# Substitutions in a minibinder against a RelE/ParE family toxin

Target, a type II toxin-antitoxin system RelE/ParE family toxin from Verrucomicrobiales: MKPVVFNPVAVSDLDELTSHIAQDNVVAAKNVRLSVFDTAERIGQQPGIGIRPTFNAPRFAGIRFIPADSYPQYLIFYLEGLDEIEVLRVLHGARHLPPLFA

Starting binder, a 78-residue helical minibinder: MSIKEEAEKRIEFLEEKVKKSKFKKLKRAVKKVKKLIKKSDGDPEDILLMIIAAFHYADIGDEEKALELLENLVKQLQ

Co-folded model of the target and the binder:
């Protein structure tokens, strides 16, 4: 099990997307944040569960991504380092706003 | 090579990947992203990562998910 560290840019990603969701549904915004952290915990337990892209760029060698549990429209991009897993970005992958579940 | 130049290269690879696809919406979305990148005022890292993800889904045959990613990217770039 490796510790999972969110890059400051990934923290900003998460804050921005959850603030946007909260305009329509504060409970959904909280649940999305929890889902991202729960998914990150799973990555820490099994770093290989994320998708290794078929094609990549040299600056992101070894990158993986995984849809967030319960909110698969949000993609978590991460790198597995020697001592830690770094979450690089949390990006919105669908054109629709998050469902209003809660 | 800049992140933007890498994104331009990667969208061309995606265009070639879907060249023979019958999913017209996907091919149009790829071409639209290709044009928008050149005029982009968006974050090049976001663009590159989303193209990488879209290429993966296109390569494994999930063209609907590839389209969904590219349509979201188009929205961000406009």
């Amino acid at each position: 099990m490796k510790p999972v560290v969110f890059n400051p840019v990934a923290v900003s990603d998460l804050d921005e997307l959850t603030s946007h969701i909260a305009q329509d549904n504060v409970v959904a915004a909280k649940n999305v944040r929890l889902s991202v952290f729960d998914t990150a915990e799973r990555i820490g337990q099994q770093p290989g569960i994320g998708i290794r892209p078929t094609f990549n760029a040299p600056r992101f060698a070894g990158i993986r991504f995984i849809p967030a549990d319960s909110y698969p429209q949000y993609l978590i991009f991460y790198l597995e380092g020697l001592d830690e897993i770094e979450v690089l970005r949390v990006l919105h992958g669908a054109r629709h706003l998050p469902p209003l579940f809660a | 090579m800049s992140i933007k130049e890498e994104a331009e290269k990667r969208i061309e690879f995606l265009e070639e990947k879907v060249k023979k696809s019958k999913f017209k919406k996907l091919k149009r979305a790829v071409k639209k992203v290709k044009k928008l990148i050149k005029k982009s005022d968006g974050d090049p890292e976001d663009i590159l990562l989303m193209i990488i993800a879209a290429f993966h889904y296109a390569d494994i045959g999930d063209e609907e998910k590839a389209l969904e990613l590219l349509e979201n990217l188009v929205k961000q770039l406009q």

The site on the target combines a hydrophobic strand surface (Phe65, Leu75, Phe77, Leu91) with the charged Arg89. One flanking target loop presents Pro53, Phe55, Ala57, Arg59 and Phe60, and another presents Gly93, Ala94 and Arg95. Binder helix 3 lies across the strands, helix 1 meets the first loop, and helix 4 meets the second.

All structures here, and all gains, losses and ties, are computed estimates rather than measurements. Each step makes one binder substitution in the current lead, the best design up to that point.

## Step 1: I52L

I52L is predicted to destabilize the complex severely. In helix 3, binder Ile52 rests against target Pro53 and Asn56, whereas the leucine variant cannot be placed reliably on the target. The two side chains are alike in size and hydrophobicity, so the position of the branch may be what matters. Isoleucine stays.

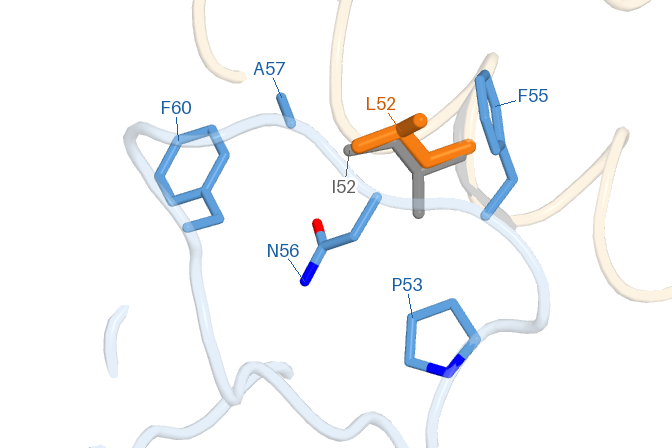
I52L overlaid on the lead's pose, with the old side chain gray, the new one orange, and target residues including Pro53 and Asn56 blue. Dashes in these pictures mark polar contacts in a single prediction; only those that persist from model to model count as bonds in the text.

## Step 2: L69K

Against the current lead, L69K loses heavily on predicted affinity. Binder Leu69, in helix 4, covers target Gly93, and with lysine no dependable binding mode emerges. Glycine allows a close approach to the backbone, where a charge would probably lose water without finding a partner. Leucine stays.

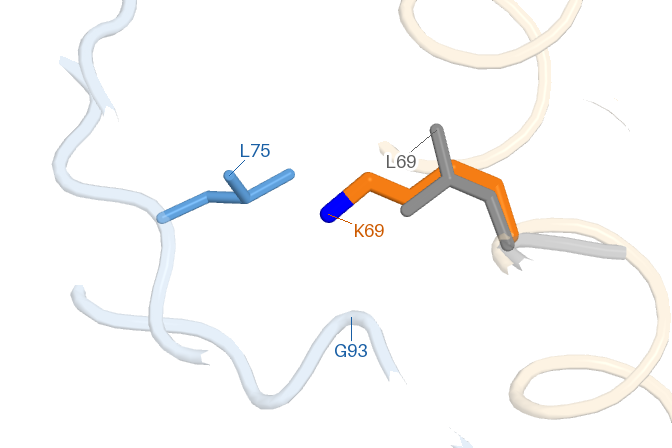
L69K overlaid on the lead's pose, beside target Leu75 and Gly93.

## Step 3: D46E

D46E versus the current lead: stronger predicted binding. Binder Asp46, in helix 3, forms a salt bridge with target Arg89 and touches target Leu91. Glutamate, one methylene longer, keeps only the Leu91 contact. Elsewhere, binder Met1 gains a backbone hydrogen bond to target Arg59, and binder Arg10 leaves target Ala57.

The lost bridge may be dispensable because binder Asp43 and Glu45 also pair with that arginine, but the contacts do not clearly explain the gain. D46E is carried forward.

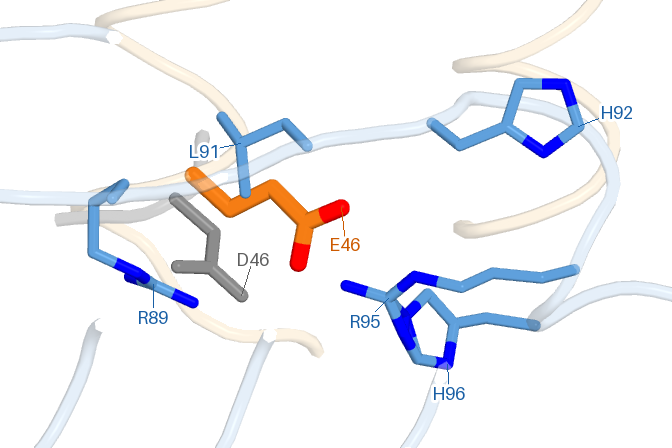
D46E with target Arg89, Leu91 and His92.

## Step 4: L48F

With L48F, the binder is expected to hold the target less firmly. Both side chains reach from helix 3 to target Ala57 and Phe60. With the ring present, however, binder Leu49 loses target Phe60 and binder Ile52 loses target Asn56, suggesting that the extra bulk disturbs neighbouring packing. The substitution is dropped.

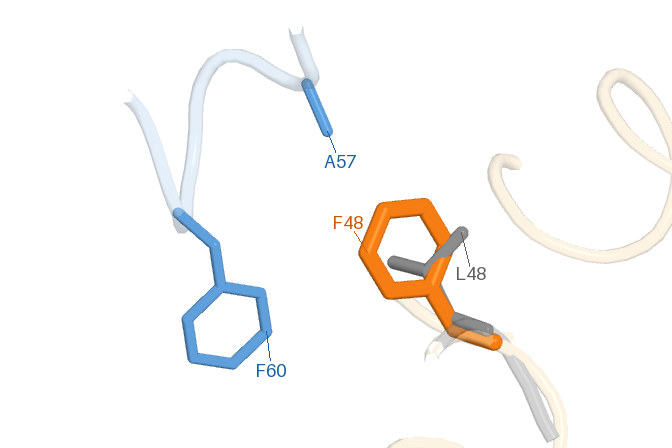
L48F with target Ala57 and Phe60.

## Step 5: I52L

I52L, now made alongside D46E, again greatly destabilizes the modelled complex. The fit of binder Ile52 against target Pro53 and Asn56 gives way to an uncertain placement of the whole binder. The repeat supports a preference for isoleucine's shape, and the lead is unchanged.

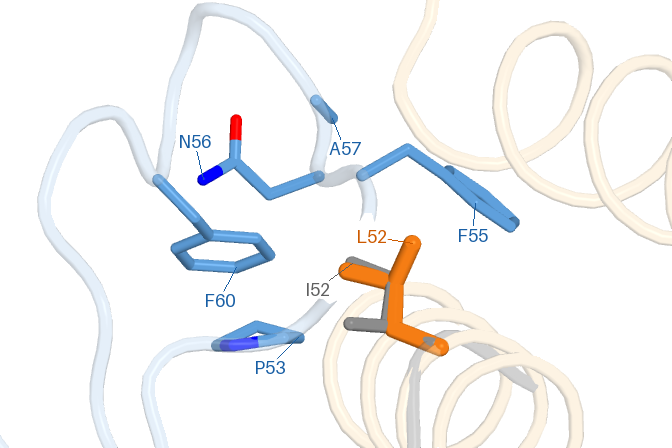
I52L overlaid on the lead's pose, near target Pro53, Phe55 and Asn56.

## Step 6: R10A

Against the current lead, R10A wins by a wide margin on predicted affinity. Binder Arg10, in helix 1, lies against target Phe55 and hydrogen-bonds to the backbone of target Asn56. Alanine keeps the ring contact and gives up the bond.

Binder Glu6 meanwhile trades target Ala57 for a salt bridge with target Arg59, and binder Met50 reaches target Leu75. Binder Leu48 and Ile52 lose target Ala57 and Asn56, respectively. Removing a long, positive side chain plausibly frees the glutamate one turn away to pair with the target. R10A joins D46E in the lead.

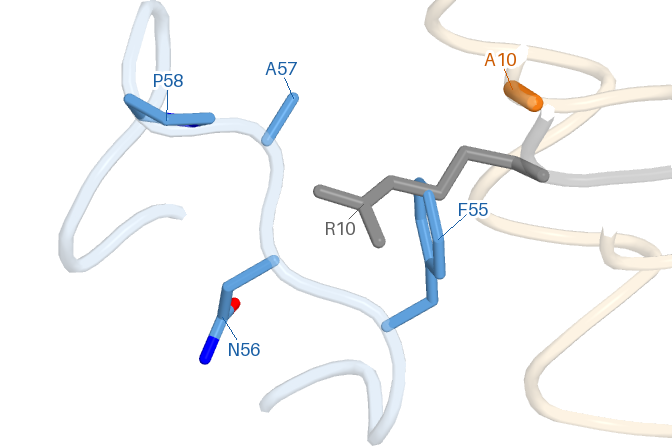
R10A with target Phe55, Asn56, Ala57 and Pro58.

## Step 7: N72T

N72T versus the current lead: about equivalent in predicted binding. Binder Asn72, in helix 4, hydrogen-bonds to the backbone of target His92 and touches target Gly93 and Ala94. Threonine contacts target His92 and Gly93 and bonds to the latter's backbone, while binder Met50 loses target Leu75 and Phe77. One backbone bond seems to replace another. Asparagine stays.

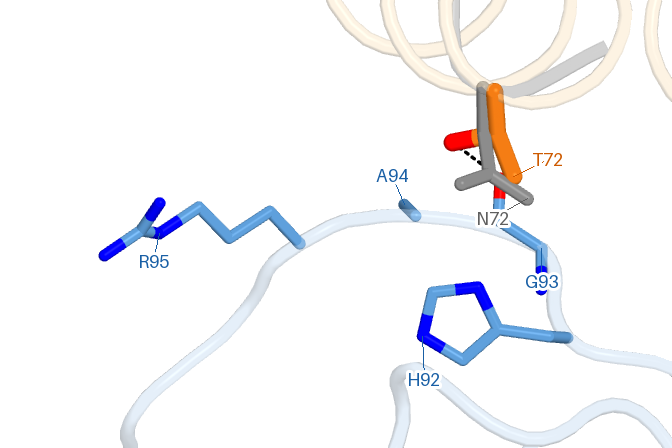
N72T with target His92, Gly93 and Ala94.

## Step 8: E6K

With E6K, the binder is predicted to grip the target far less firmly. The salt bridge from binder Glu6 to target Arg59 disappears, lysine only grazes that arginine, and binder Met1 loses its hydrogen bond to it. Repulsion between like charges is a likely contributor. Glutamate stays.

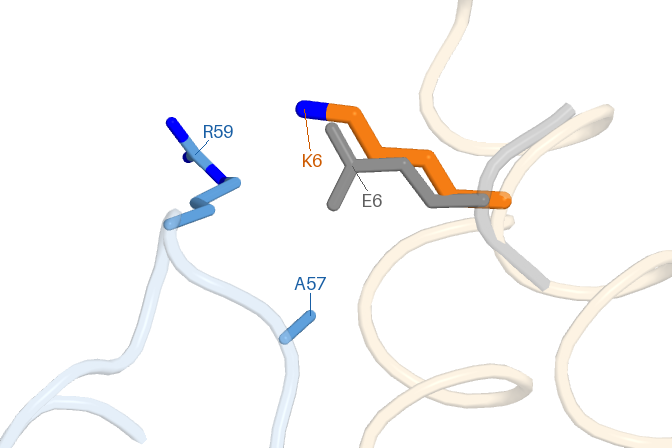
E6K with target Ala57 and Arg59.

## Step 9: E68G

E68G leaves the computed stability of the complex about unchanged. Binder Glu68, in helix 4, leans on target Ala94, whereas glycine only brushes target Gly93. Binder Met50 again loses target Leu75 and Phe77. None of these contacts appears essential, and the lead stands.

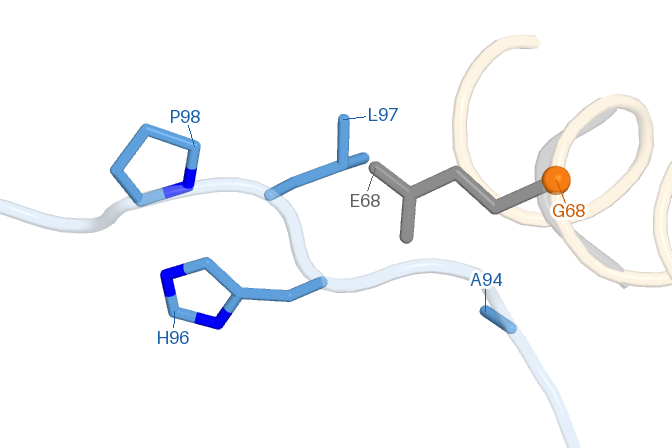
E68G with target Ala94, His96 and Leu97.

## Step 10: E68I

Against the current lead, E68I roughly ties on predicted affinity. Isoleucine meets target Ala94 as glutamate does, which suggests that this contact needs no charge. The substitution is not kept.

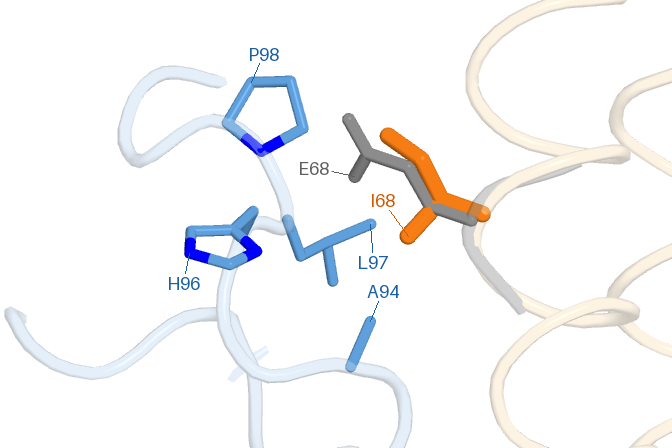
E68I with target Ala94, His96 and Leu97.

## Step 11: F55Y

F55Y versus the current lead: much the same modelled affinity. Binder Phe55, in helix 3, sits against the target's own Phe55, and tyrosine preserves that aromatic pairing. The added hydroxyl appears neither to help nor to obstruct. Phenylalanine stays.

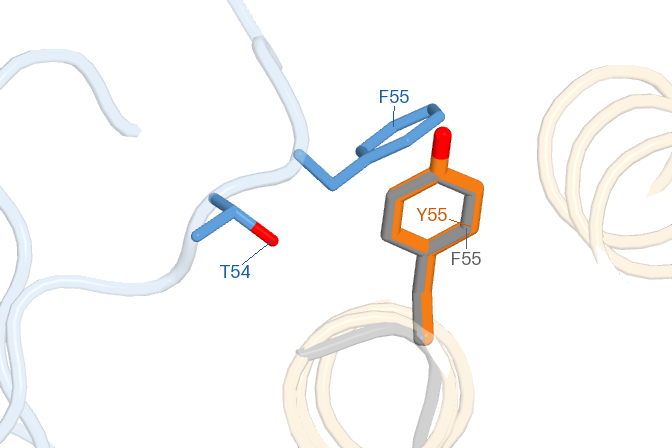
Binder substitution F55Y with target Thr54 and Phe55.

## Step 12: E68A

With E68A, the binder is expected to hold the target about as firmly. Glutamate's contact with target Ala94 shrinks to a light touch on that residue and target Gly93. Binder Ile52 gains target Phe60, while binder Met50 loses target Phe77. A short side chain seems sufficient here, but the lead is unchanged.

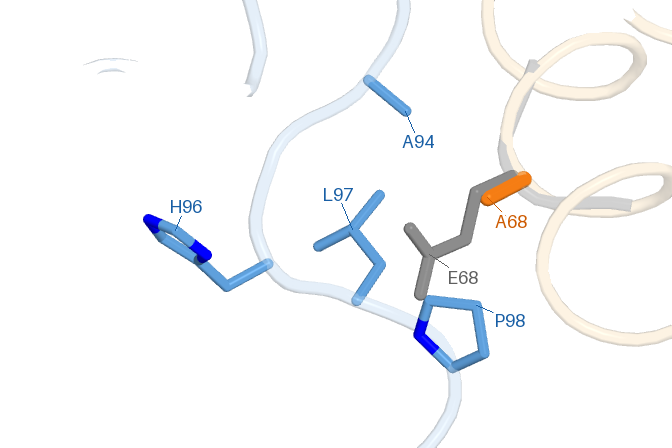
E68A with target Ala94, His96 and Leu97.

## Step 13: E68M

E68M makes little difference to the predicted stability of the complex. Methionine keeps the contact with target Ala94 and extends to target His96 and Leu97. The added reach brings no clear benefit, perhaps because ordering a flexible side chain offsets the packing. Glutamate stays.

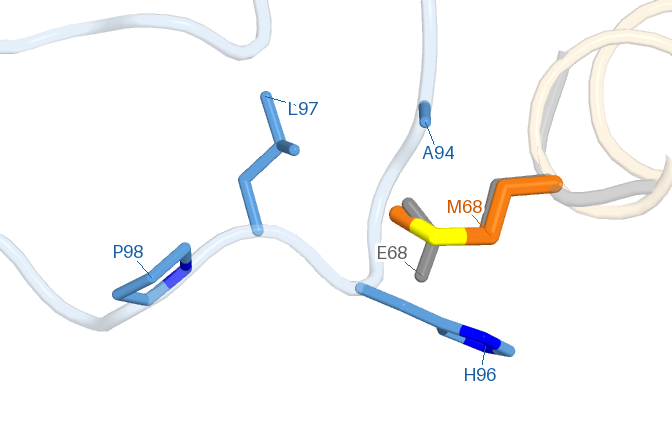
E68M with target Ala94, His96, Leu97 and Pro98.

## Step 14: L69I

Against the current lead, L69I comes out about level on computed affinity. Isoleucine still covers target Gly93 and adds a backbone-to-backbone hydrogen bond with it, while binder Met50 loses target Leu75 and Phe77. Together with L69K, this suggests that hydrophobicity matters more than branching here. Leucine stays.

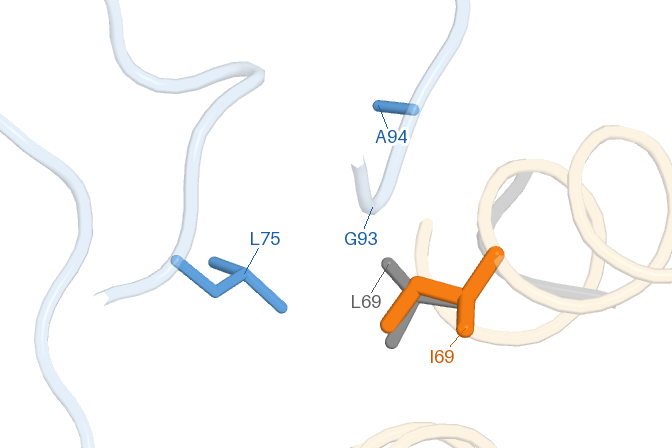
L69I with target Leu75, Gly93 and Ala94.

## Step 15: S2E

S2E versus the current lead: comparable predicted binding. Binder Ser2, in the N-terminal loop, hardly reaches target Arg59, and the same is true of glutamate. No salt bridge forms, so an opposite charge probably needs better placement to help. Serine stays.

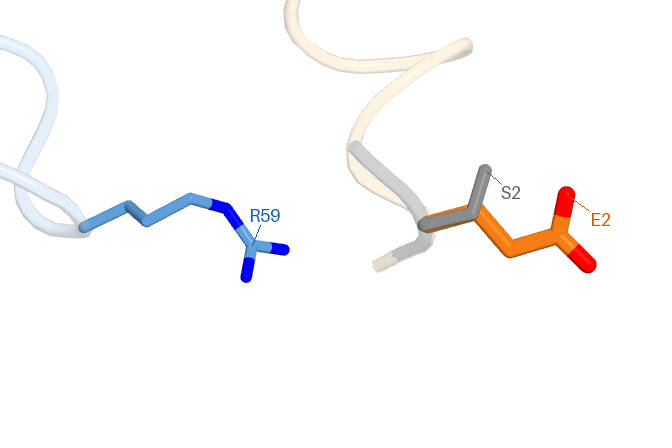
S2E with target Arg59.

## Step 16: E6I

With E6I, the binder's modelled hold on the target is far weaker. Isoleucine cannot reproduce the salt bridge from binder Glu6 to target Arg59, and the variant has no trustworthy docked arrangement. Since both lysine and isoleucine do badly, loss of the ion pair is the likely common cause. Glutamate stays.

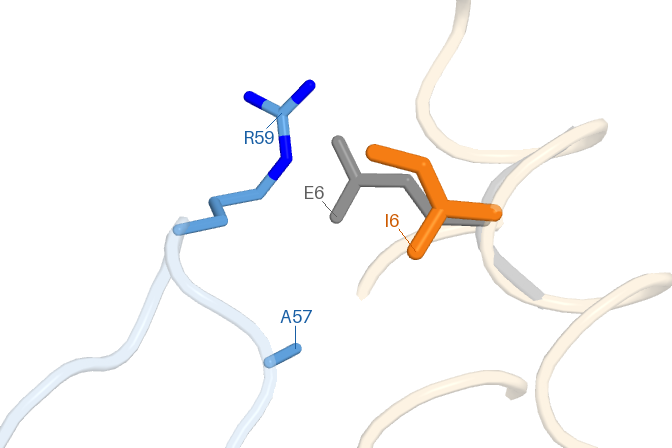
E6I overlaid on the lead's pose, beside target Ala57 and Arg59.

## Step 17: A53V

A53V is predicted to leave the complex about as stable. Binder Ala53, in helix 3, touches target Phe65, and valine additionally reaches target Leu75 and Phe77. Binder Ile52 gains target Phe60, but binder Met50 loses target Leu75 and binder Met1 loses its bond to target Arg59. There seems to be room for valine, with gains and losses possibly cancelling. Alanine stays.

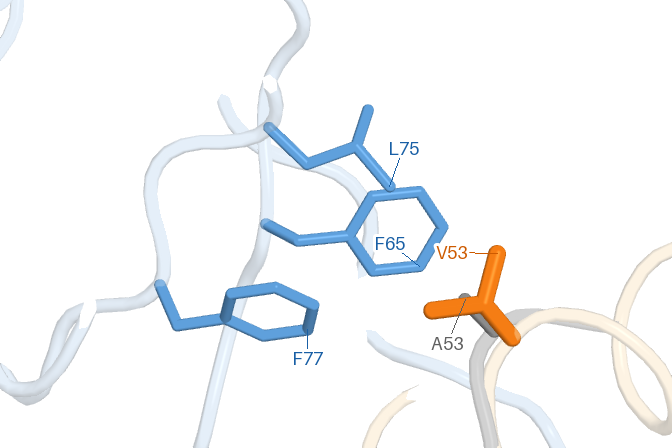
A53V with target Phe65, Leu75 and Phe77.

## Step 18: L49E

Against the current lead, L49E falls far behind on predicted affinity. Binder Leu49, in helix 3, nestles among target Phe60, Phe77, Arg89 and Leu91, while the glutamate variant yields no reliable complex. Burying a carboxylate in this mostly nonpolar pocket probably costs more than the nearby arginine can repay. Leucine stays.

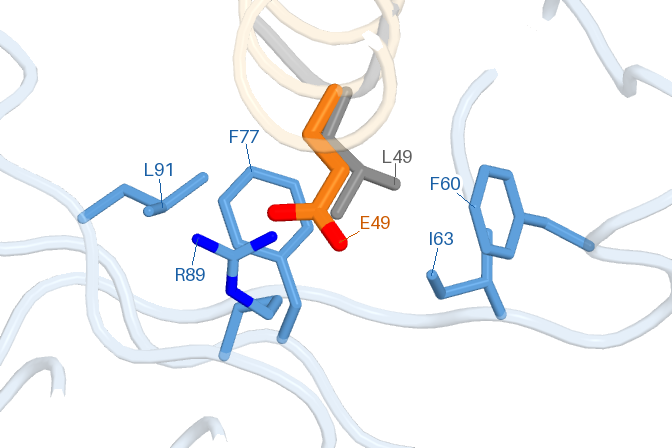
L49E overlaid on the lead's pose, among target Phe60, Phe77, Arg89 and Leu91.

## Step 19: E45I

E45I versus the current lead: weaker predicted binding. Binder Glu45, in helix 3, both touches target Phe60 and forms a salt bridge with target Arg89. Isoleucine retains only the ring contact, which points to the missing charge pair as the cause. Glutamate stays.

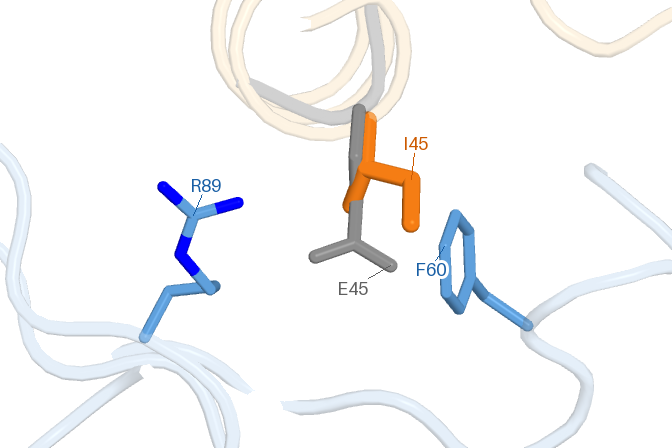
E45I with target Phe60 and Arg89.

## The final design and what the target wants

The best design carries D46E and R10A and is predicted to bind far better than the start, with a confidently modelled interface.

Final sequence: MSIKEEAEKAIEFLEEKVKKSKFKKLKRAVKKVKKLIKKSDGDPEEILLMIIAAFHYADIGDEEKALELLENLVKQLQ

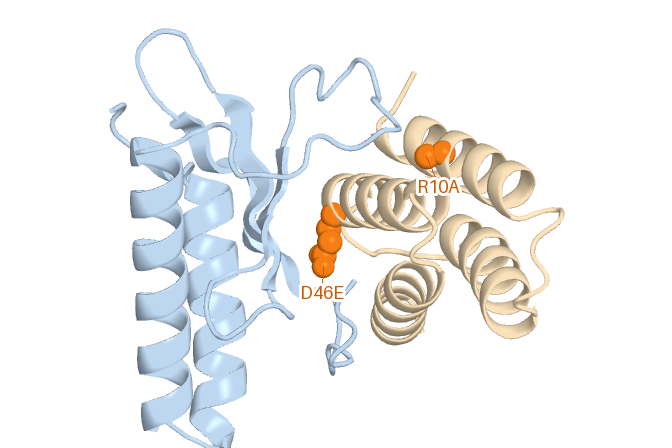
The final complex, with the target pale blue, the binder pale orange, and the D46E and R10A side chains as orange spheres.

The predictions favor a closely fitted hydrophobic face on binder helix 3: Leu49 in the pocket around target Phe60, Phe77 and Leu91, Ile52 against target Pro53, and Leu48 beside target Phe60. On helix 4, they favor leucine or isoleucine at position 69, over target Gly93.

Around this core, they favor binder Glu6 paired with target Arg59 and binder Glu45 paired with target Arg89. Alanine is preferred to arginine at binder position 10, and glutamate to aspartate at 46. Binder position 68 accepts every replacement tried, and S2E, A53V, F55Y and N72T are tolerated without clear gain.

The changes predicted to hurt are a charge in the binder's hydrophobic contacts (L49E, L69K), loss of the acid at binder position 6 or 45, and altered core shape, whether through added bulk (L48F) or shifted branching (I52L).